Designing a minibinder against a Citrobacter AraC family ligand binding domain

The binder covers an exposed strand of the target, the loop leading into it, and a largely hydrophobic patch beside a helix near the C-terminus. The target is an AraC family ligand binding domain-containing protein from an unclassified Citrobacter, possibly a single domain of it. All structures and outcomes here come from computation, with no affinity measured.

Target sequence: MRILRDSDFFLSEQHALCLFSMNHQLMEDVHGHDFDEIVIVRNGSGFHIINDAVRFICQGDFFLVTTNDTHSYISTNNLSVINVLVRKVRNFHFLQSIDTLAGLMLRKTSSAE

Starting binder, 64 residues: MRELRVIGSETVDLEYDDSLEKIADLALAAEGPIDIRIEEVRDEDGRLLYRLDIHFLDAEPPPV

Predicted starting complex, target first:
């Protein structure tokens, strides 16, 4: 089982957030990572498996994958997500609620032309 | 730590709610990854602001 490393994603040890969009089918291999990840489903659908629990996901959903979790995506259909990667400890007090950030992103996605 | 190429940067000092708005706007507009360093700073009146050091990267992100 593969563990993704923050050194492959973050510019430096002082960078706390990494933001990017993915517009294609994501990782089918079960994996974890040494950073937290907020996923906001922008469009499309699929199934998300986290710690062996299967959940259908679609536009409007968001979820957290912590350093204690493993996950994968299967049976995706044009799944487009925004990934917000967070260093394990340094920014959790800044992000007082992931619901607030995810809600802003989803609201803006709905308003976009 | 992977070598990443910075193709642009921006630094702004914002109140908390404006910082979240900025981060959301960046995430929706970005074509490549964006890395952000966040610091607490105080203005002349002692008001808490968040300094966002924003780096735009040209590398495609690995699958996650």
């Amino acid at each position: 089982m593969r563990i993704l490393r923050d050194s492959d994603f973050f510019l430096s040890e002082q960078h706390a957030l990494c933001l990017f969009s993915m517009n294609h089918q994501l990782m089918e291999d079960v994996h974890g990572h040494d950073f937290d990840e907020i996923v906001i489903v922008r469009n499309g659908s699929g199934f998300h498996i986290i710690n062996d629990a299967v959940r259908f996901i679609c536009q409007g959903d968001f979820f957290l994958v912590t350093t204690n979790d493993t996950h994968s995506y299967i049976s995706t259909n044009n799944l487009s997500v925004i990934n917000v990667l967070v260093r394990k400890v340094r920014n959790f007090h800044f992000l007082q609620s992931i619901d607030t950030l995810a809600g802003l992103m989803l609201r803006k996605t709905s308003s976009a032309e | 730590m992977r070598e990443l190429r910075v193709i642009g940067s921006e630094t702004v000092d914002l109140e908390y709610d404006d910082s979240l708005e900025k981060i959301a706007d960046l995430a929706l507009a970005a074509e490549g990854p964006i890395d952000i360093r966040i610091e607490e700073v105080r203005d002349e009146d002692g008001r808490l602001l968040y300094r966002l050091d924003i780096h735009f990267l040209d590398a495609e992100p690995p699958p996650v």

The binder's second strand pairs with the target's strand, its helix lies across target F94, M105 and K108, and both its ends reach toward target F9. Each mutant is compared with the parent, the best design so far. Residues belong to the binder unless assigned to the target.

Mutant 1. L28P replaces a helix leucine that touches target I82 and K108 and hydrogen bonds through its backbone to target R42. The replacement appears inconsequential for predicted binding. Proline makes no steady contact, but A27 now reaches target I82, which may compensate.

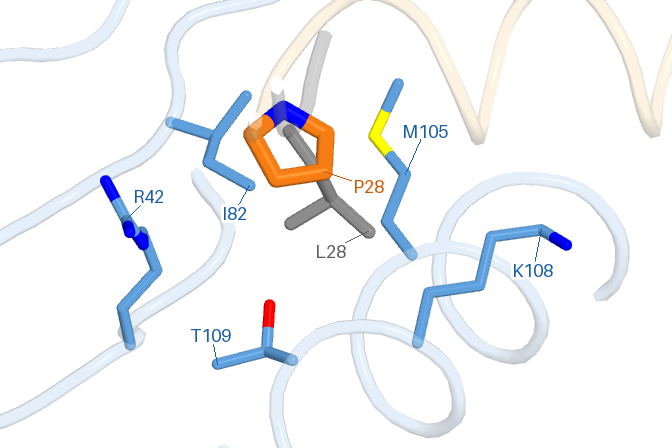
L28P near target R42, I82 and K108, with the old side chain gray, the new one orange and target residues blue. The close-ups each come from a single predicted structure, whose polar contacts are dashed; the text follows the consensus of the predictions, so the two can differ.

Mutant 2. Y16H and I38Y alter two neighbors of target F94: Y16 hydrogen bonds to the backbone of target F94 and Q96, and I38 also touches target L17. Afterward, the binder is expected to show a large loss in affinity. H16 has no lasting contact, and Y38 shifts to target Q14 and A16. Uncovering the F94 ring is a plausible cause, though the two effects cannot be separated.

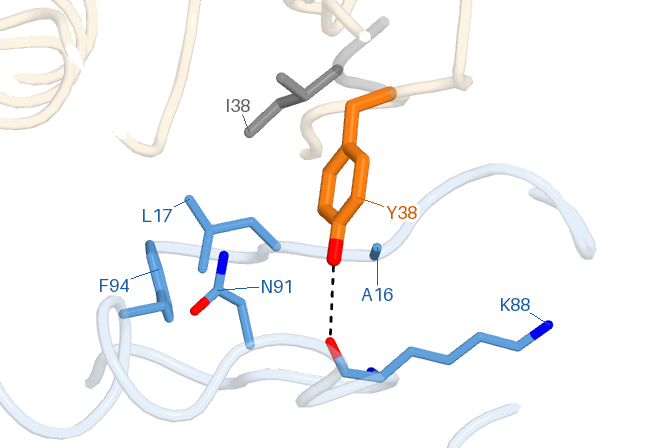
I38Y with target A16, L17 and F94.

Mutant 3. R37Q removes the charge from a strand residue lying against target Q14 and H15. The variant shows essentially unchanged binding in the model. Glutamine keeps both contacts, suggesting that the positive charge contributes little.

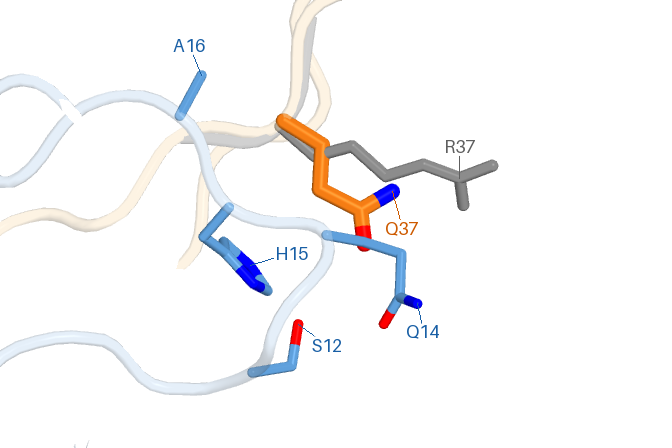
R37Q beside target Q14 and H15.

Mutant 4. L28V shortens the leucine that meets target R42, I82 and K108. It appears beneficial to predicted binding and becomes the parent. Valine keeps the backbone bond to target R42 and touches target M105 and K108, while L4 and I23 gain contacts elsewhere. A compact side chain may seat the helix better, although proline brought no such gain.

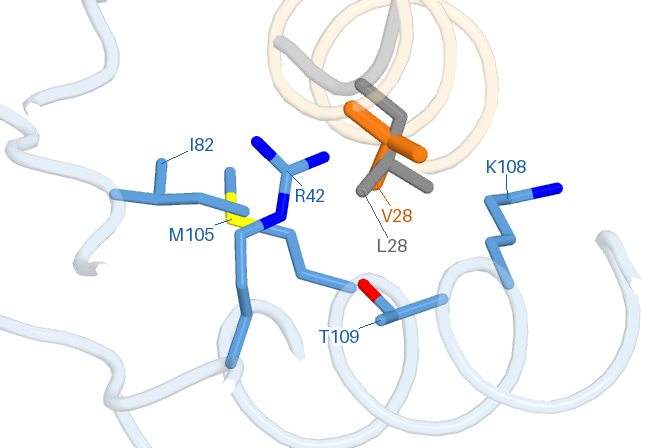
L28V among target R42, I82, M105 and K108.

Mutant 5. D25E lengthens a helix residue that forms a salt bridge with target K108. The binder is expected to stay level with the parent in affinity. Glutamate still touches the lysine but loses the bridge, which may be dispensable while E21 offers another.

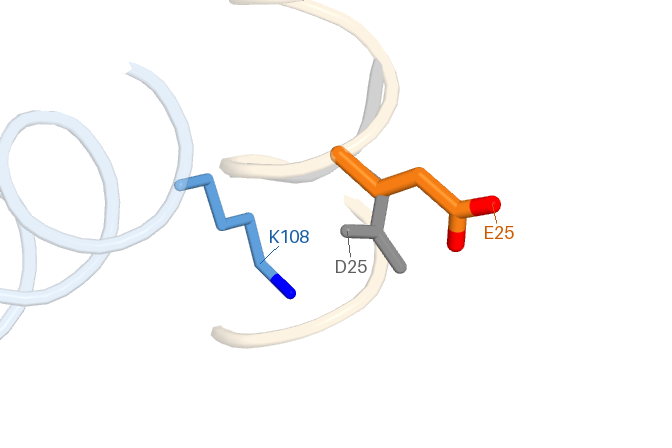
D25E beside target K108.

Mutant 6. L4Y, L20Y, Y50M and H55G arrive together. L4 touches target D8 through L11, L20 and Y50 flank target F94, and H55 touches target L11 and hydrogen bonds to target H15. The variant shows greatly reduced binding in the model. Y20 adds hydrogen bonds and M50 still meets target F94, but Y4 leaves target D8 to F10, G55 loses contact, and Y16 loses its bond to target F94. The losses seem to outweigh the additions.

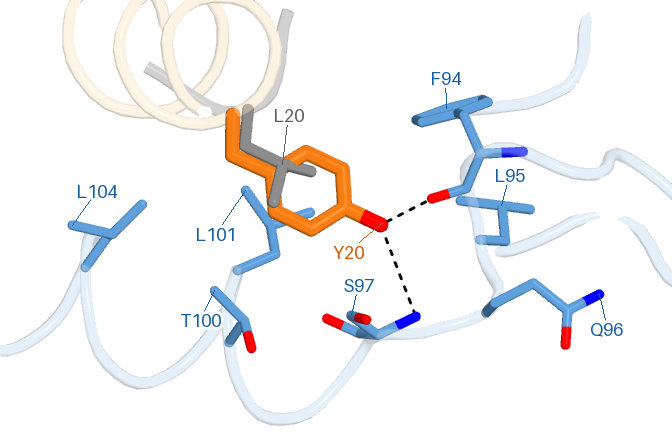
L20Y near target F94, S97 and T100.

Mutant 7. E21D shortens the other helix residue that forms a salt bridge with target K108. It appears neutral for predicted binding. Aspartate preserves the bridge, so the flexible lysine can probably accommodate either length.

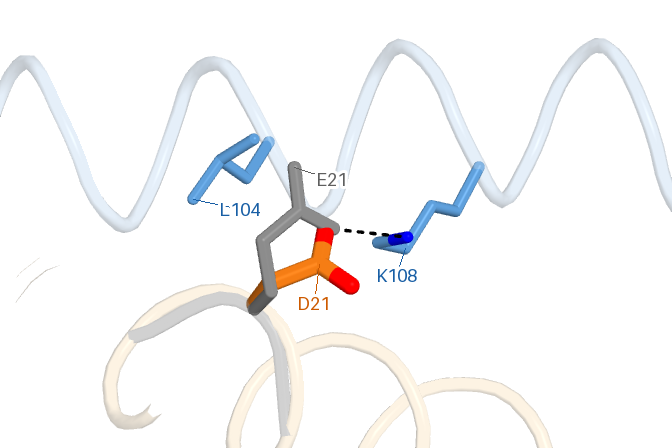
E21D with target L104 and K108.

Mutant 8. L57F enlarges a third-strand residue resting against target L11. The binder is expected to lose affinity relative to the parent. Phenylalanine still touches target L11, but L4 loses target D8, F9 and F10. The ring may be crowding the binder's N-terminal loop out of place.

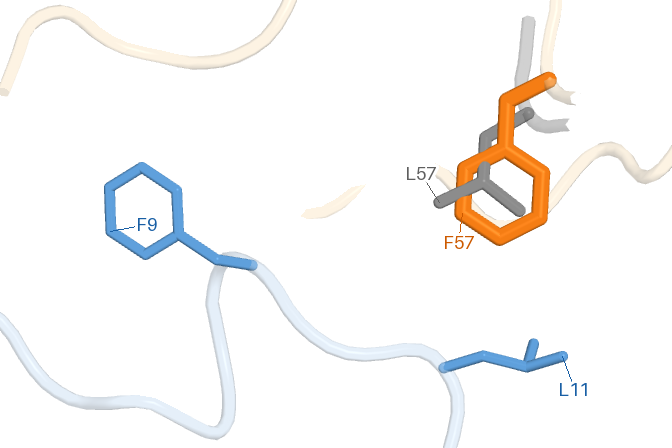
L57F near target F9 and L11.

Mutant 9. M1L, A24D, A27I and P33D are combined. M1 and P33 only graze the target, whereas A24 faces target L104, M105 and K108, and A27 faces target L19 and M105. The variant shows greatly reduced predicted binding. No reliable pose emerges, so its contacts are unknown. A charge or extra bulk on this close-fitting helix face could be responsible.

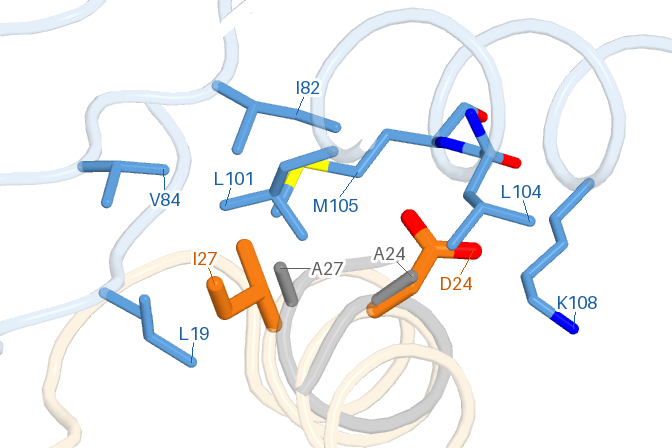
A27I and A24D laid onto the parent's pose, near target L19, L104, M105 and K108.

Mutant 10. I36M and R37K change the pairing strand, where I36 makes backbone hydrogen bonds with target A16 and L17 and touches target L19, and R37 meets target Q14 and H15. The pair appears inconsequential for predicted binding. These contacts survive and methionine adds side-chain contact with target L17, as seems reasonable for conservative replacements.

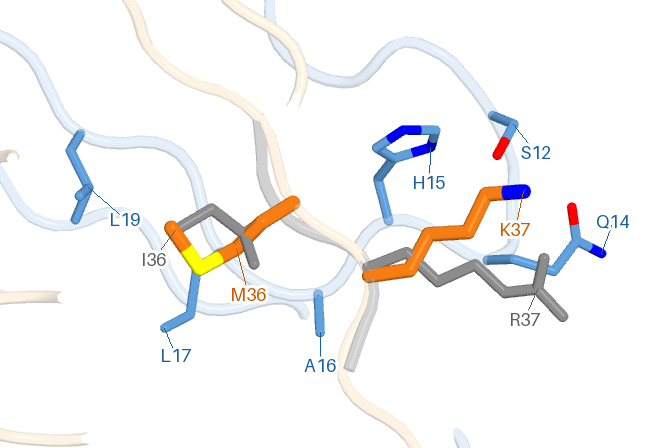
I36M and R37K along target Q14, H15, A16, L17 and L19.

Mutant 11. P33L and D35E replace a loop proline that skims target C18 to F20 and a strand aspartate that touches target F10, L11, H15 and C18, hydrogen bonding to the L11 backbone. Affinity is expected to fall below the parent's. L33 meets target F20 and E35 keeps the aspartate's contacts, yet L4 again loses target D8 to F10. The longer acid may disturb that loop, though the proline replacement could also contribute.

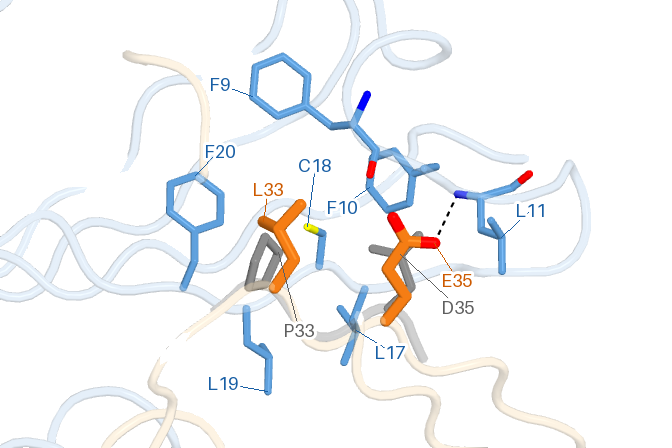
D35E and P33L near target F10, L11, C18 and F20.

Mutant 12. D35N and R37I neutralize the aspartate beside target F10 and L11 and the arginine beside target Q14 and H15. The variant shows improved binding in the model, and both replacements are carried forward. N35 hydrogen bonds to the backbone of target F9 as well as L11, while I37 keeps the arginine's partners. An amide can donate hydrogen bonds that a carboxylate cannot, and isoleucine favors strands, so either may help.

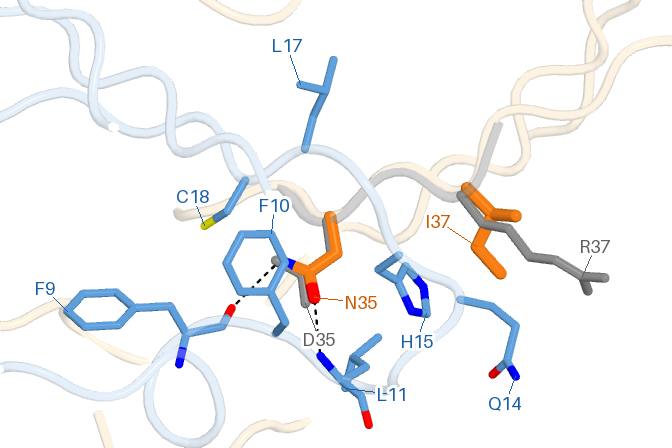
D35N and R37I with target F9, L11, Q14 and H15.

Mutant 13. M1G, I34F, I36V and P62I span the binder. M1 has no steady partner, I34 and I36 pair with the target's strand and touch its L19, and tail residue P62 touches target F9. The set appears beneficial to predicted binding and becomes the parent. Strand pairing holds, V36 leans toward target L17, and I62 stays on target F9. R2 gains hydrogen bonds to target D8 and P61 reaches target M22, so better-seated chain ends may explain the gain.

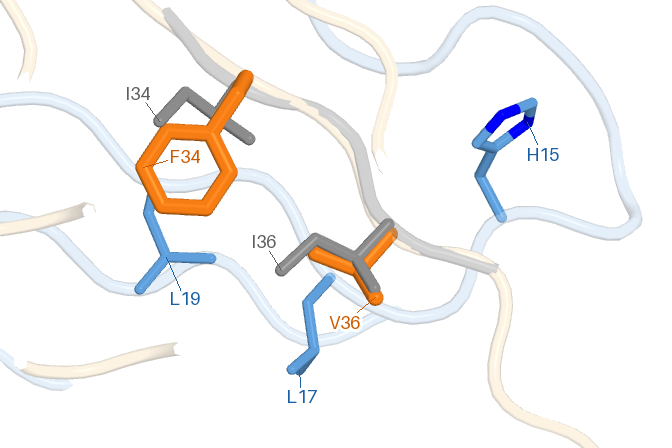
I36V and I34F beside target L17 and L19.

Mutant 14. F34I restores the original residue where phenylalanine pairs with and touches target L19. The binder is expected to match the parent in affinity, and F34 stays. Isoleucine makes the same contacts, suggesting that the previous gain came from the other replacements.

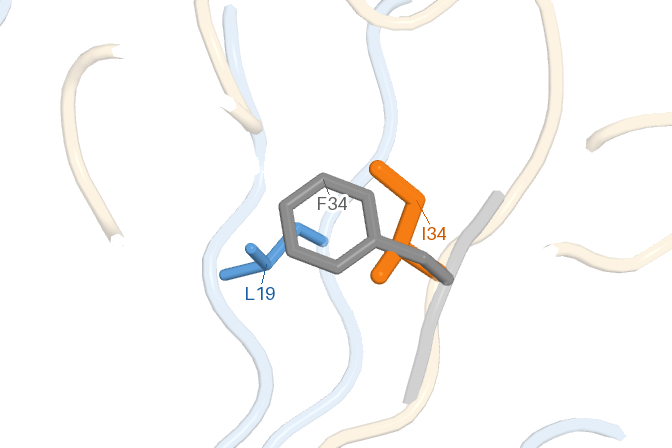
F34I against target L19.

Mutant 15. R2Q replaces the arginine that touches and hydrogen bonds to target D8. The variant shows about the same binding in the model. Glutamine only brushes target D8, so those bonds seem a weak explanation for the gain in mutant 13.

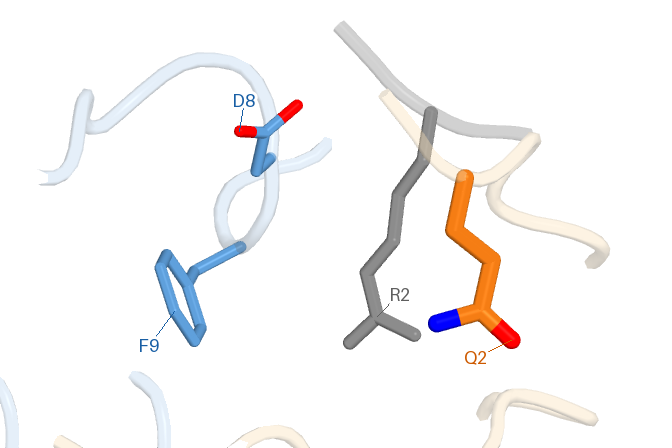
R2Q near target D8 and F9.

Mutant 16. V36S and L57A remove hydrophobic groups that touch target L17 and L11, respectively. Together they appear detrimental to predicted binding. Serine keeps the backbone pairing but loses side-chain contact with target L17, and alanine no longer reaches target L11. Reduced hydrophobic burial at either site is the likely cost.

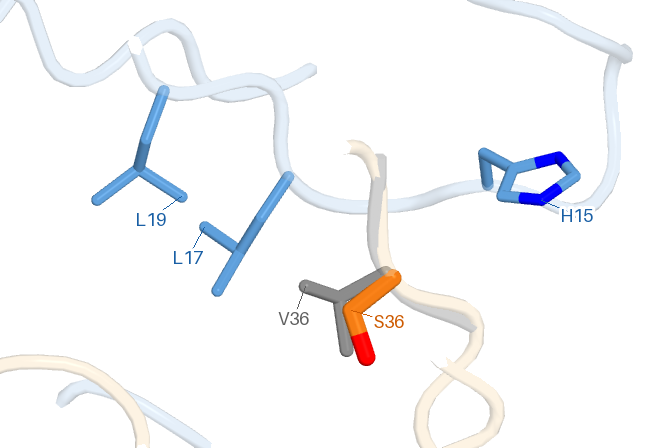
V36S near target H15, L17 and L19.

Mutant 17. R2K, S19A, I23V and H55F change the arginine at target D8, two helix residues at target F94 (I23 also meets target L19), and the histidine at target L11 and H15. The binder is expected to lose affinity. A19 and V23 keep their partners, K2 only grazes target D8, and F55 touches target H15 without a hydrogen bond. Since R2Q was tolerated, that missing bond or looser helix packing is the likelier cause.

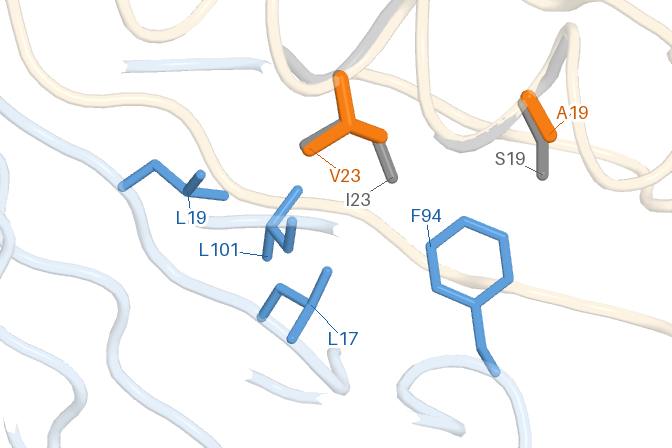
I23V and S19A near target L19 and F94.

Mutant 18. L4F, A27I, Y50I and L57Q replace residues touching target D8 to L11, M105, F94 and L11, respectively. The variant shows greatly reduced binding in the model. F4 loses target F10, Q57 scarcely reaches target L11, and I50 stays on target F94. I27 gains hydrophobic partners, but Y16 loses its bond to target F94. The added bulk may shift the helix, though A27I is never tested alone.

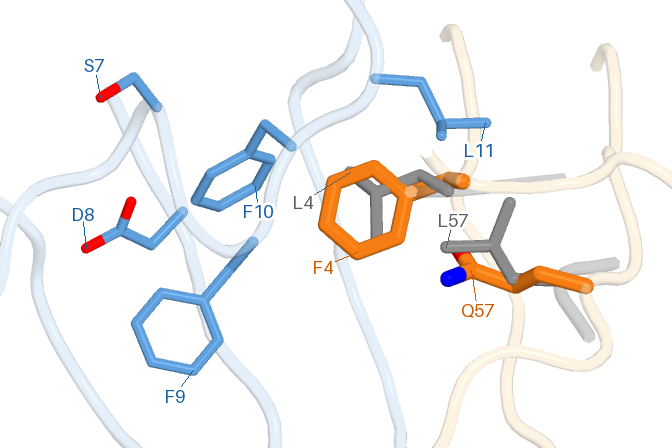
L4F and L57Q near target D8, F9, F10 and L11.

Mutant 19. L20E, F34L, I38P and L57A alter residues touching target F94 (L20), L19 (F34), L17, F92 and F94 (I38), and L11 (L57). The combination appears detrimental to predicted binding. L34 keeps its contacts, but E20 moves to target T100, L101 and L104, P38 loses target L17 and F92, and A57 loses contact. Thinner hydrophobic cover around target F94 and L11 may account for the decline.

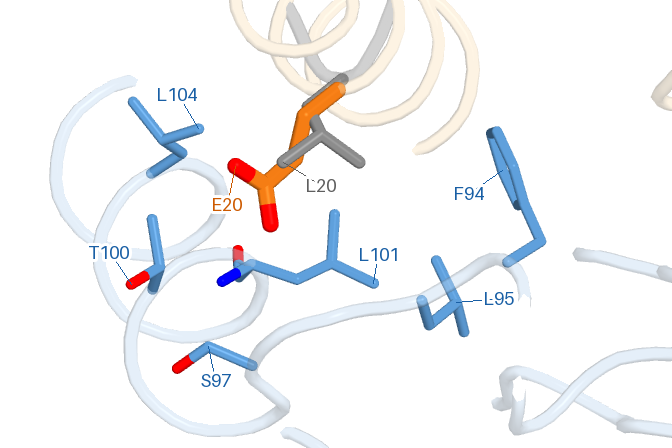
L20E among target F94, T100, L101 and L104.

The best design overall is mutant 13, carrying M1G, L28V, I34F, D35N, I36V, R37I and P62I. It has a confidently modelled interface and is predicted to bind far better than the starting binder.

Final sequence: GRELRVIGSETVDLEYDDSLEKIADLAVAAEGPFNVIIEEVRDEDGRLLYRLDIHFLDAEPIPV

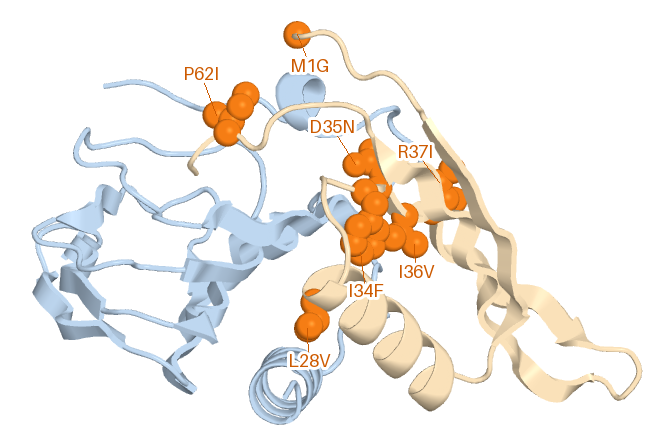
The final complex, with the target pale blue, the binder pale orange and side chains that differ from the start shown as orange spheres.

For this target, the predictions favor backbone pairing of binder positions 34 and 36 with target A16, L17 and L19, with hydrophobic side chains at both. They favor the neutral pair N35 and I37 beside the target's loop, and L4, H55 and L57 around target L11. Target F94 is best enclosed by Y16, L20, I23, I38 and Y50, with Y16 hydrogen bonding to the target's backbone. Near target M105, the preferred side chains are small: alanine at 24 and 27, and valine at 28. Acidic residues at 21 and 25 complement target K108, with some freedom in length, and position 2 tolerates glutamine.

The predictions argue against phenylalanine at 57. Less certainly, because these changes came in combinations, they disfavor shrinking 57, aromatic rings at 4, charge at 24, bulk at 27, serine at 36, and losing Y16, I38 or H55. New contacts alone are a poor guide, since several mutants gain them while predicted binding falls.